Side-chain edits to a minibinder against a TfoX/Sxy family protein

The site on this actinomycete TfoX/Sxy family protein posed a mixed chemical problem. Methionines and aromatic rings lay beside arginines, a lysine and a histidine, so a binder had to cover nonpolar surface while accommodating groups that are costly to remove from water.

Target sequence: MGDDTADRIRAMLPVPWREKAMFGGLSFMVDDKMLLNVRRGGDLLVRVDPERSEKLVAEHGVAVAEMGAGRSMGPSWLTVPAEQFAGDEQLRVWLDEALAFNRQAVAHPRRRR

The starting design was a helical minibinder of 63 residues: DDEEEQLIDAFFRTIRRVRRDGLPHNEDTLEDLFEREVDDDVDIDDDTTSIYVDLLIYYLNNL

A model of the two together, with the target as the first chain:
Amino acid sequence: MGDDTADRIRAMLPVPWREKAMFGGLSFMVDDKMLLNVRRGGDLLVRVDPERSEKLVAEHGVAVAEMGAGRSMGPSWLTVPAEQFAGDEQLRVWLDEALAFNRQAVAHPRRRR
Amino acid sequence: DDEEEQLIDAFFRTIRRVRRDGLPHNEDTLEDLFEREVDDDVDIDDDTTSIYVDLLIYYLNNL
């Protein structure tokens, strides 16, 4: 299930990336920052501009991701269920949102290649 | 999985320590504290640590 989603993302990403097992799923890293994670269950964990979070939640019926028992990860972290990226045009929307935030996010100064 | 649960536990122990002791919210302090809270038998990498440090900074400053 998650492998098909990962293949779709690999085919659609317009920038260099690397992949890393993380959070029990597969993270796509761009510019040494997490772009998104393909969860084991098939959902995406997507990093977005926190200023766009409420609009994206309202428009798409998605939710801010939780850490552990109901603890919010903050507005930059959305859980996107599989039905919200079933079509490639829908998946492109989420990739574009993630890429837009990724371009403006500050990488940690301690990262190594 | 068990390692993710251990990392989430370390995350919240770090938050409790910072709040209890009035420690700085800077990246280096939080990274050091988080790494000390992670169990010795968990092998955590720099990418994962970076993400948890980002989350710590957000949480401590906003929640």

All structures and changes in binding were computed predictions, and none was checked by experiment. A script made each variant from the running best, initially the starting design. Edited positions always refer to the binder.

Variant 1. The edits were Y to V at position 52, D to Q at 54 and Y to F at 58, all in helix 3. Y52 had touched target F23, D54 had formed a salt bridge with target R47 and a hydrogen bond with target H108, and Y58 had rested on target G74 and P75. The variant underperformed in silico and was dropped. No reliable pose emerged. Losing the charge at 54 or the ring at 52 could have been responsible, but the edits were not separated.

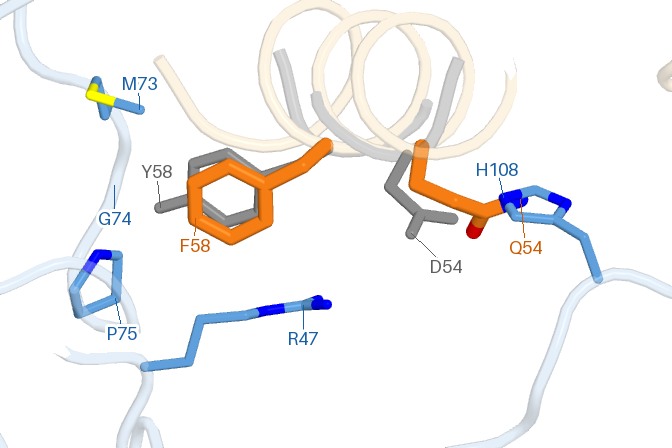
Y to F at 58 and D to Q at 54 near target R47, G74, P75 and H108, with old side chains gray, new ones orange and target residues blue. Throughout, dashed lines are the polar contacts of just the one model drawn; the text counts only contacts that most of the models share.

Variant 2. D to N at position 47 was paired with I to S at 51. Binder D47 had formed salt bridges with target R18 and K20, while I51 had sat among target M22, F23, M34 and W77. This pair underperformed the running best and was discarded. The binder could not be placed with confidence, plausibly because it had lost both a complementary charge and a hydrophobic anchor.

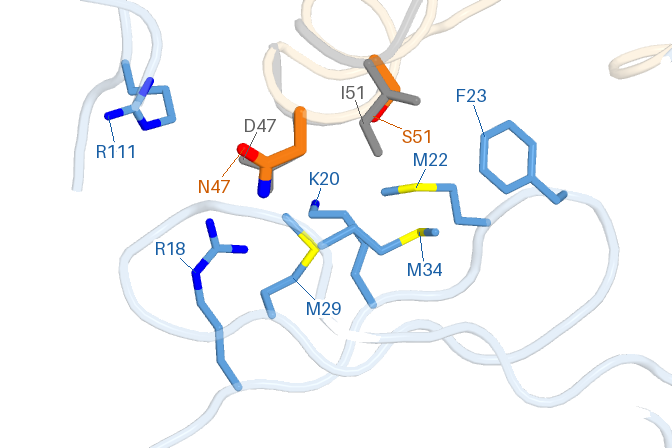
I to S at 51 and D to N at 47, with target R18, K20, M22, F23 and M34.

Variant 3. E to V at position 4, in helix 1, accompanied L to Q at 55, in helix 3. E4 had touched target F23, and L55 had nestled against target M67, M73 and W77. In silico the variant underperformed, leaving the running best unchanged. Its contacts were uncertain. Burying an amide among nonpolar side chains was a likely cost, although position 4 may have contributed.

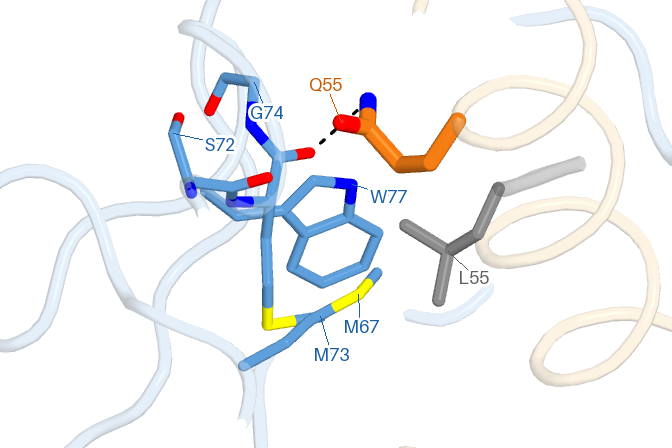
L to Q at 55 beside target M67, M73 and W77.

Variant 4. The sole edit was E to D at position 27, where the helix 2 glutamate had hydrogen bonded to target H108. The variant performed about as well as the running best and was not kept. The shorter D27 had no stable partner, and binder I57 met H108 while binder S50 lost it. The original hydrogen bond therefore seemed dispensable.

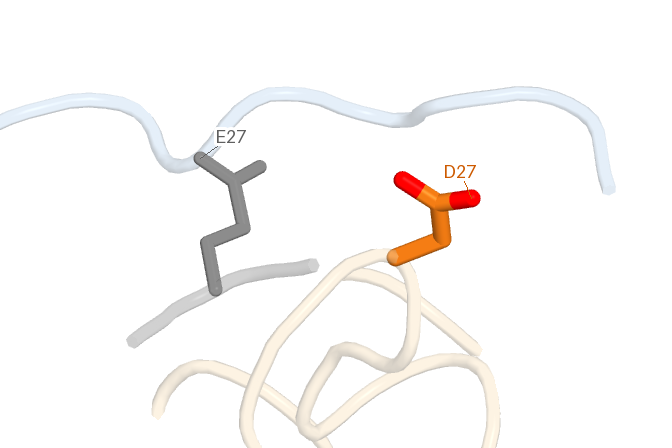
E to D at 27, with no target residue near enough to be drawn.

Variant 5. Y to F at position 52 removed the hydroxyl from a ring that had leaned on target F23. The computed result was roughly a tie, so tyrosine stayed. F52 still met F23, although binder E4 no longer did, suggesting that the ring supplied this contact and the hydroxyl added little.

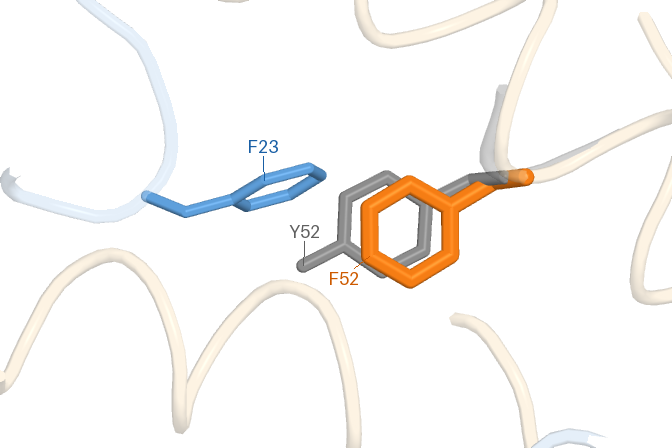
Y to F at 52 next to target F23.

Variant 6. This variant combined E to D at position 4, E to D at 27 and V to L at 53. The glutamates had contacted target F23 and H108, respectively, while V53 had no consistent partner. It came out about level with the running best and was not adopted. D4 retained F23, D27 lost H108, L53 reached H108, and binder Y59 hydrogen bonded to the backbone of target S72. These gains and losses may have cancelled.

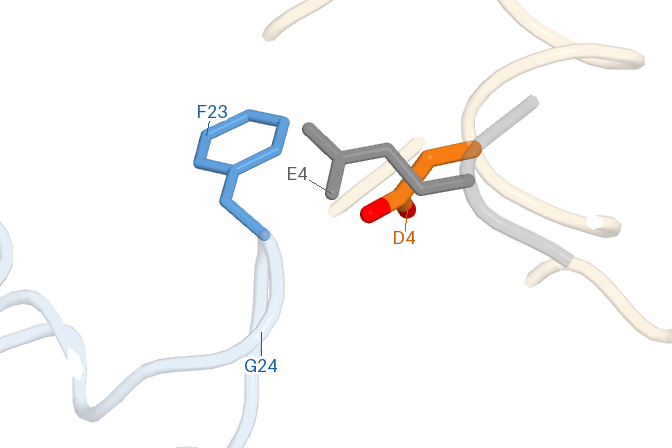
E to D at 4 near target F23 and G24.

Variant 7. Two loop residues changed, D to Q at position 1 and D to L at 45. D1 had only grazed target G24, whereas D45 had formed a salt bridge with target K20. The variant underperformed in silico and was set aside. It gave no dependable pose, but leucine's inability to pair with lysine offered a plausible explanation.

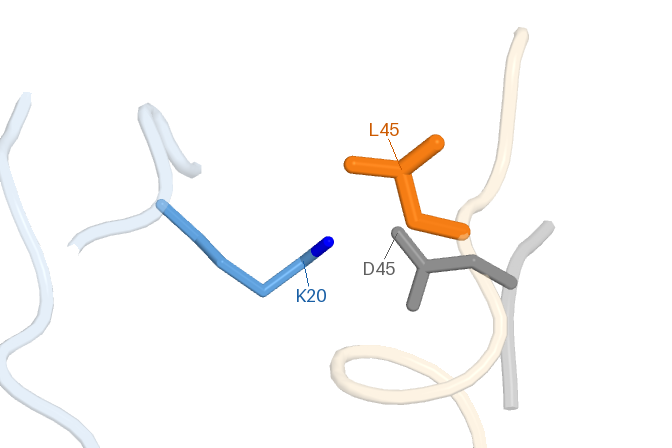
D to L at 45 beside target K20.

Variant 8. D to R at position 47 reversed the charge of a residue that had paired with target R18 and K20 and touched target M29. The reversal underperformed, and aspartate was retained. No trustworthy complex was predicted. Repulsion from the two basic residues was the likely cause, perhaps compounded by arginine's bulk.

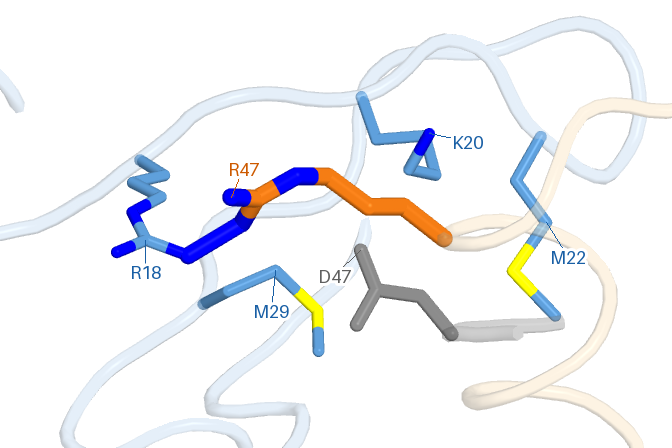
D to R at 47 among target R18, K20, M22 and M29.

Variant 9. L to Y at position 55 placed an aromatic ring where leucine had met target M67, M73 and W77. Tyrosine underperformed leucine in silico and was rejected. The binding geometry remained unresolved. Together with variant 3, this suggested that the patch poorly accommodated added polarity or bulk.

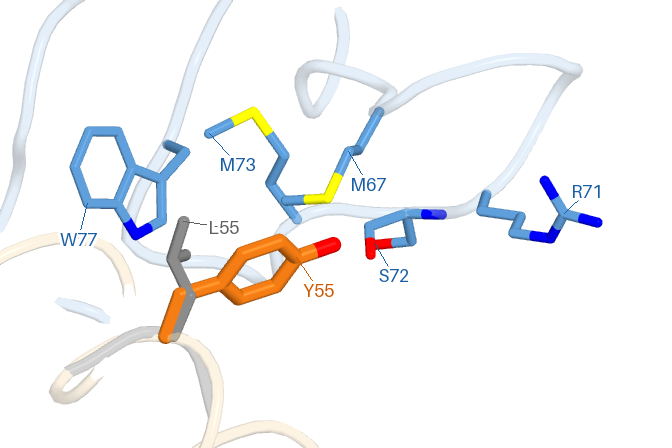
L to Y at 55 with target M67, R71, S72, M73 and W77.

Variant 10. T to S at position 48 was combined with Y to I at 52. T48 had brushed target M22, and Y52 had lain against target F23. The combination underperformed and was not carried forward. New contacts could not be assigned. Both variants with an aliphatic residue at 52 had fared worse while phenylalanine was tolerated, hinting at a need for a ring, although neither isolated that edit.

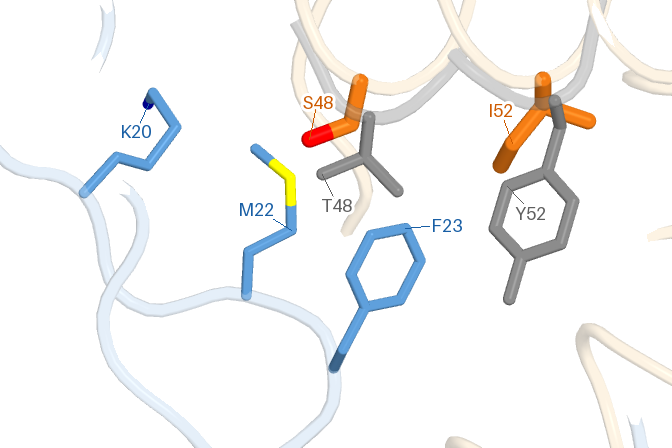
Y to I at 52 and T to S at 48 near target K20, M22 and F23.

Variant 11. The edits were F to I at position 12, V to K at 53 and Y to R at 58. F12 had contacted target M67 and R71, V53 had lacked a lasting contact, and Y58 had covered target G74 and P75. The running best stayed in place, as the variant underperformed in silico. Its pose was uncertain. Adding positive charges near a basic surface and removing two aromatic rings were both possible costs.

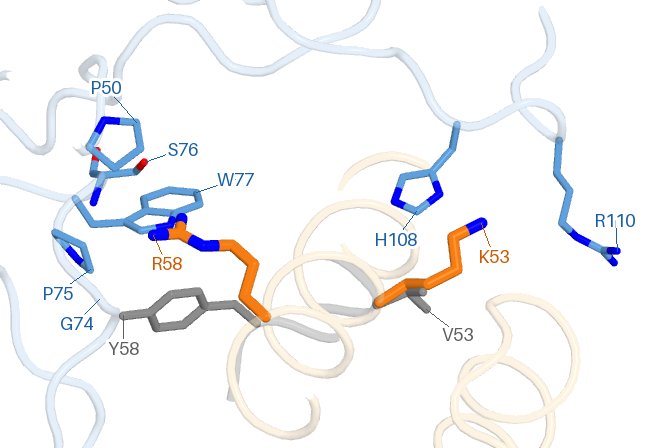
Y to R at 58 and V to K at 53, with target G74, P75, W77, H108 and R110.

Variant 12. S to D at position 50 came with I to V at 51. S50 had touched target H108, and I51 had occupied the cluster of target M22, F23, M34 and W77. The variant outperformed the starting design in silico and became the running best. Both new residues kept those partners, and binder I8 gained target G68. An extra carboxylate probably suited the basic surroundings while valine preserved the nonpolar fit, but neither edit could be credited alone.

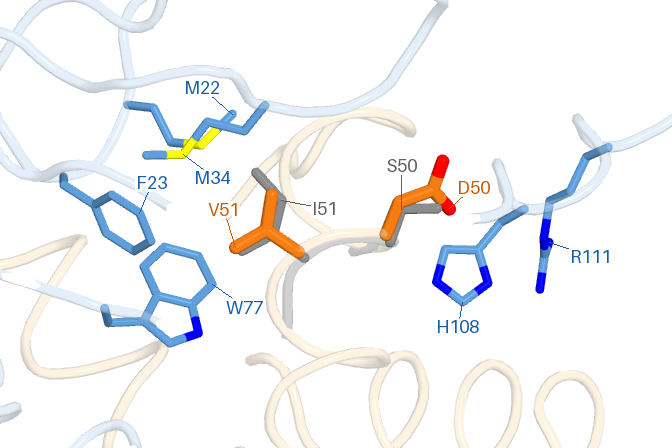
I to V at 51 and S to D at 50, with target M22, F23, M34, W77 and H108.

Variant 13. D to Q at position 54 was now made alone, replacing the acid that had bridged to target R47 and hydrogen bonded to target H108. It underperformed the running best, so D54 remained. Q54 made no persistent contact with the target. The longer, neutral amide apparently could not replace the carboxylate, which may also partly explain variant 1.

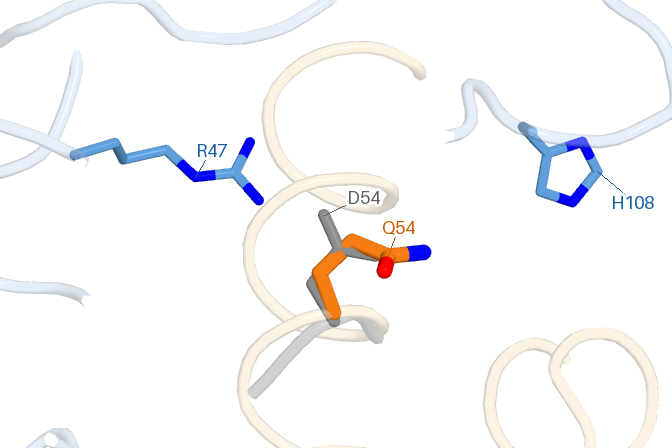
D to Q at 54 with target R47 and H108.

Variant 14. E to D at position 27, E to R at 31 and Y to W at 58 were introduced together. In the running best, E27 had hydrogen bonded to target H108, E31 had paired with target R111, and Y58 had lain on target G74 and P75. The variant outperformed that design in silico, and all three edits were carried forward. D27 and R31 both hydrogen bonded to H108, binder D50 gained a backbone hydrogen bond with it, and W58 extended the ring's coverage to target M73. The broader ring and added hydrogen bonds may have outweighed placing R31 against the like-charged R111, although individual contributions were unresolved.

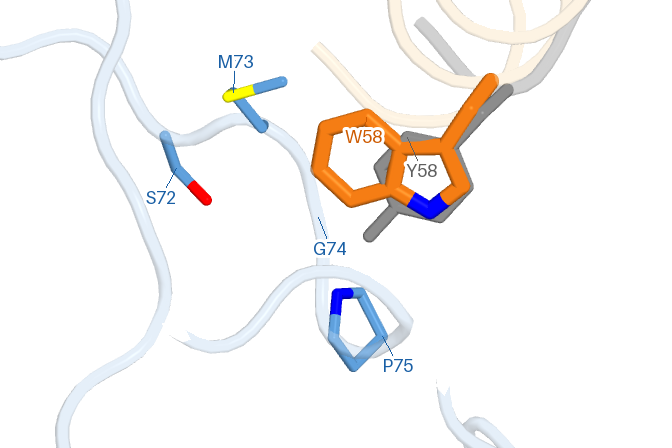
Y to W at 58 beside target S72, M73, G74 and P75.

Variant 15. T to I at position 48 replaced a small polar residue that had rested against target M22. Isoleucine outperformed threonine in silico, giving a new running best. I48 lay against target K20, while binder D46 reached target R110 and W58 reached target S72. K20 lost its salt bridge with binder D47 and its packing with binder D45. Isoleucine may have suited the hydrocarbon portion of the lysine, though the gain could also have arisen from these wider shifts.

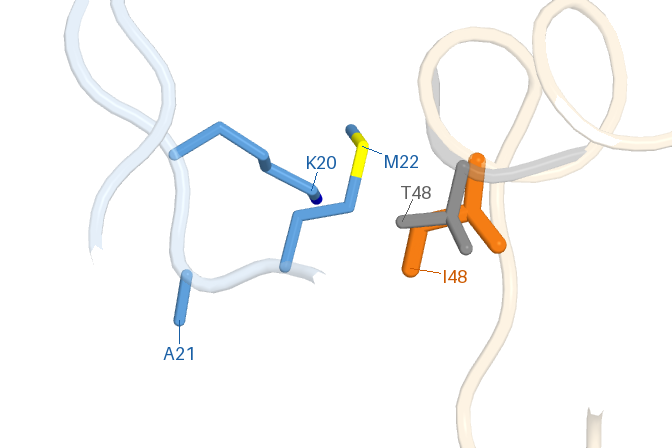
T to I at 48 near target K20, A21 and M22.

Variant 16. D to S at position 54 and L to V at 55 shortened neighbouring side chains. D54 had engaged target R47 and H108, and L55 had contacted target M67, M73 and W77. The variant underperformed by a wide margin and was discarded. S54 made only a hydrogen bond to target R47, while V55 kept leucine's partners. Binder R31 lost its hydrogen bond to H108 and V51 lost target M22, although binder D47 regained its bridge to target K20. Loss of the charge at 54 probably mattered, as in variant 13, and valine may have fitted more loosely.

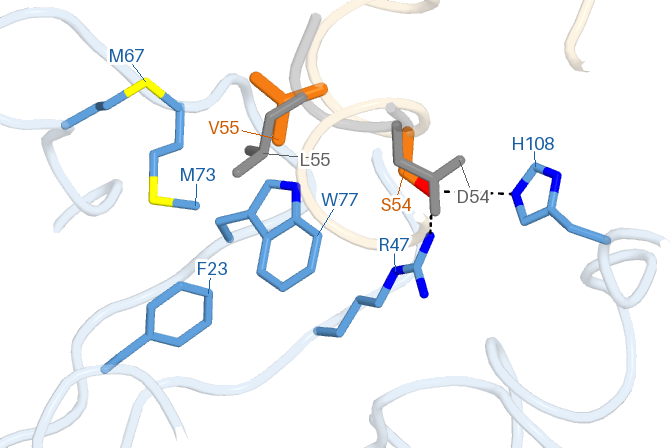
L to V at 55 and D to S at 54, with target R47, M67, M73, W77 and H108.

Variant 17. I to L at position 8 was paired with D to Q at 50. I8 had sat against target M67 and G68, and D50 had touched target H108 and formed a salt bridge with target R110. In silico this variant greatly underperformed, and neither edit was kept. L8 only skimmed M67, and Q50 had no stable partner. Binder R31 lost its hydrogen bond to H108, binder D32 its bridge to target R111, and binder D46 its contact with R110. Neutralizing position 50 may have loosened the hold on this basic loop, with poorer packing at 8 a possible further cost.

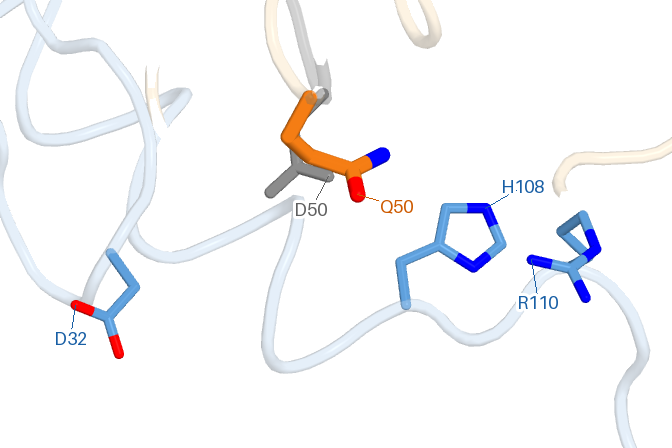
D to Q at 50 near target D32, H108 and R110.

The best design overall was variant 15: DDEEEQLIDAFFRTIRRVRRDGLPHNDDTLRDLFEREVDDDVDIDDDITDVYVDLLIWYLNNL

It carried E to D at 27, E to R at 31, T to I at 48, S to D at 50, I to V at 51 and Y to W at 58. It far outperformed the starting design in silico, and its interface was predicted with moderate confidence.

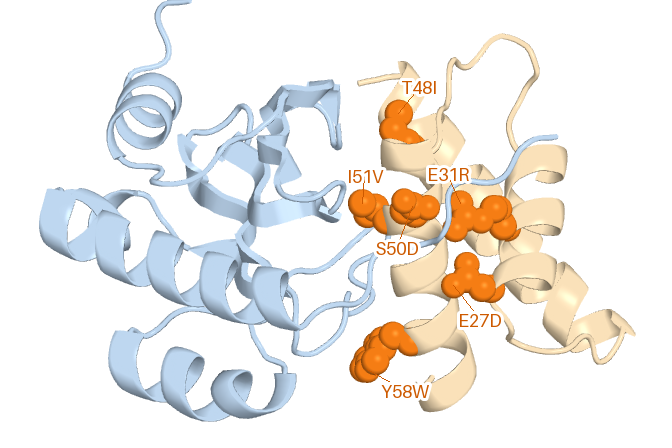
The final complex, with the target pale blue, the binder pale orange and side chains that differ from the start as orange spheres.

Overall, the predictions favored an interface carried by helix 3, with a nonpolar centre flanked by acids. Aspartate was preferred at binder position 47, near target R18, K20 and R110, and at 54, against target R47 and H108. Single edits supported both. Aspartates at 50, facing target R110, and at loop position 45, facing target K20, were supported only by combined edits.

At the nonpolar positions, the predictions favored isoleucine at 48 against target K20, valine or isoleucine at 51 among target M22, F23, M34 and W77, and leucine at 55 against target M67, M73 and W77. Tyrosine or phenylalanine suited 52 beside target F23. Tryptophan at 58 along target S72 to P75, and I8 and F12 from helix 1, completed the modelled packing, though none was tested alone. The changes to avoid, on this computed evidence, were neutralizing or reversing the acids at 45, 47, 50 and 54, putting polar groups at 51 or 55, and removing the ring at 52.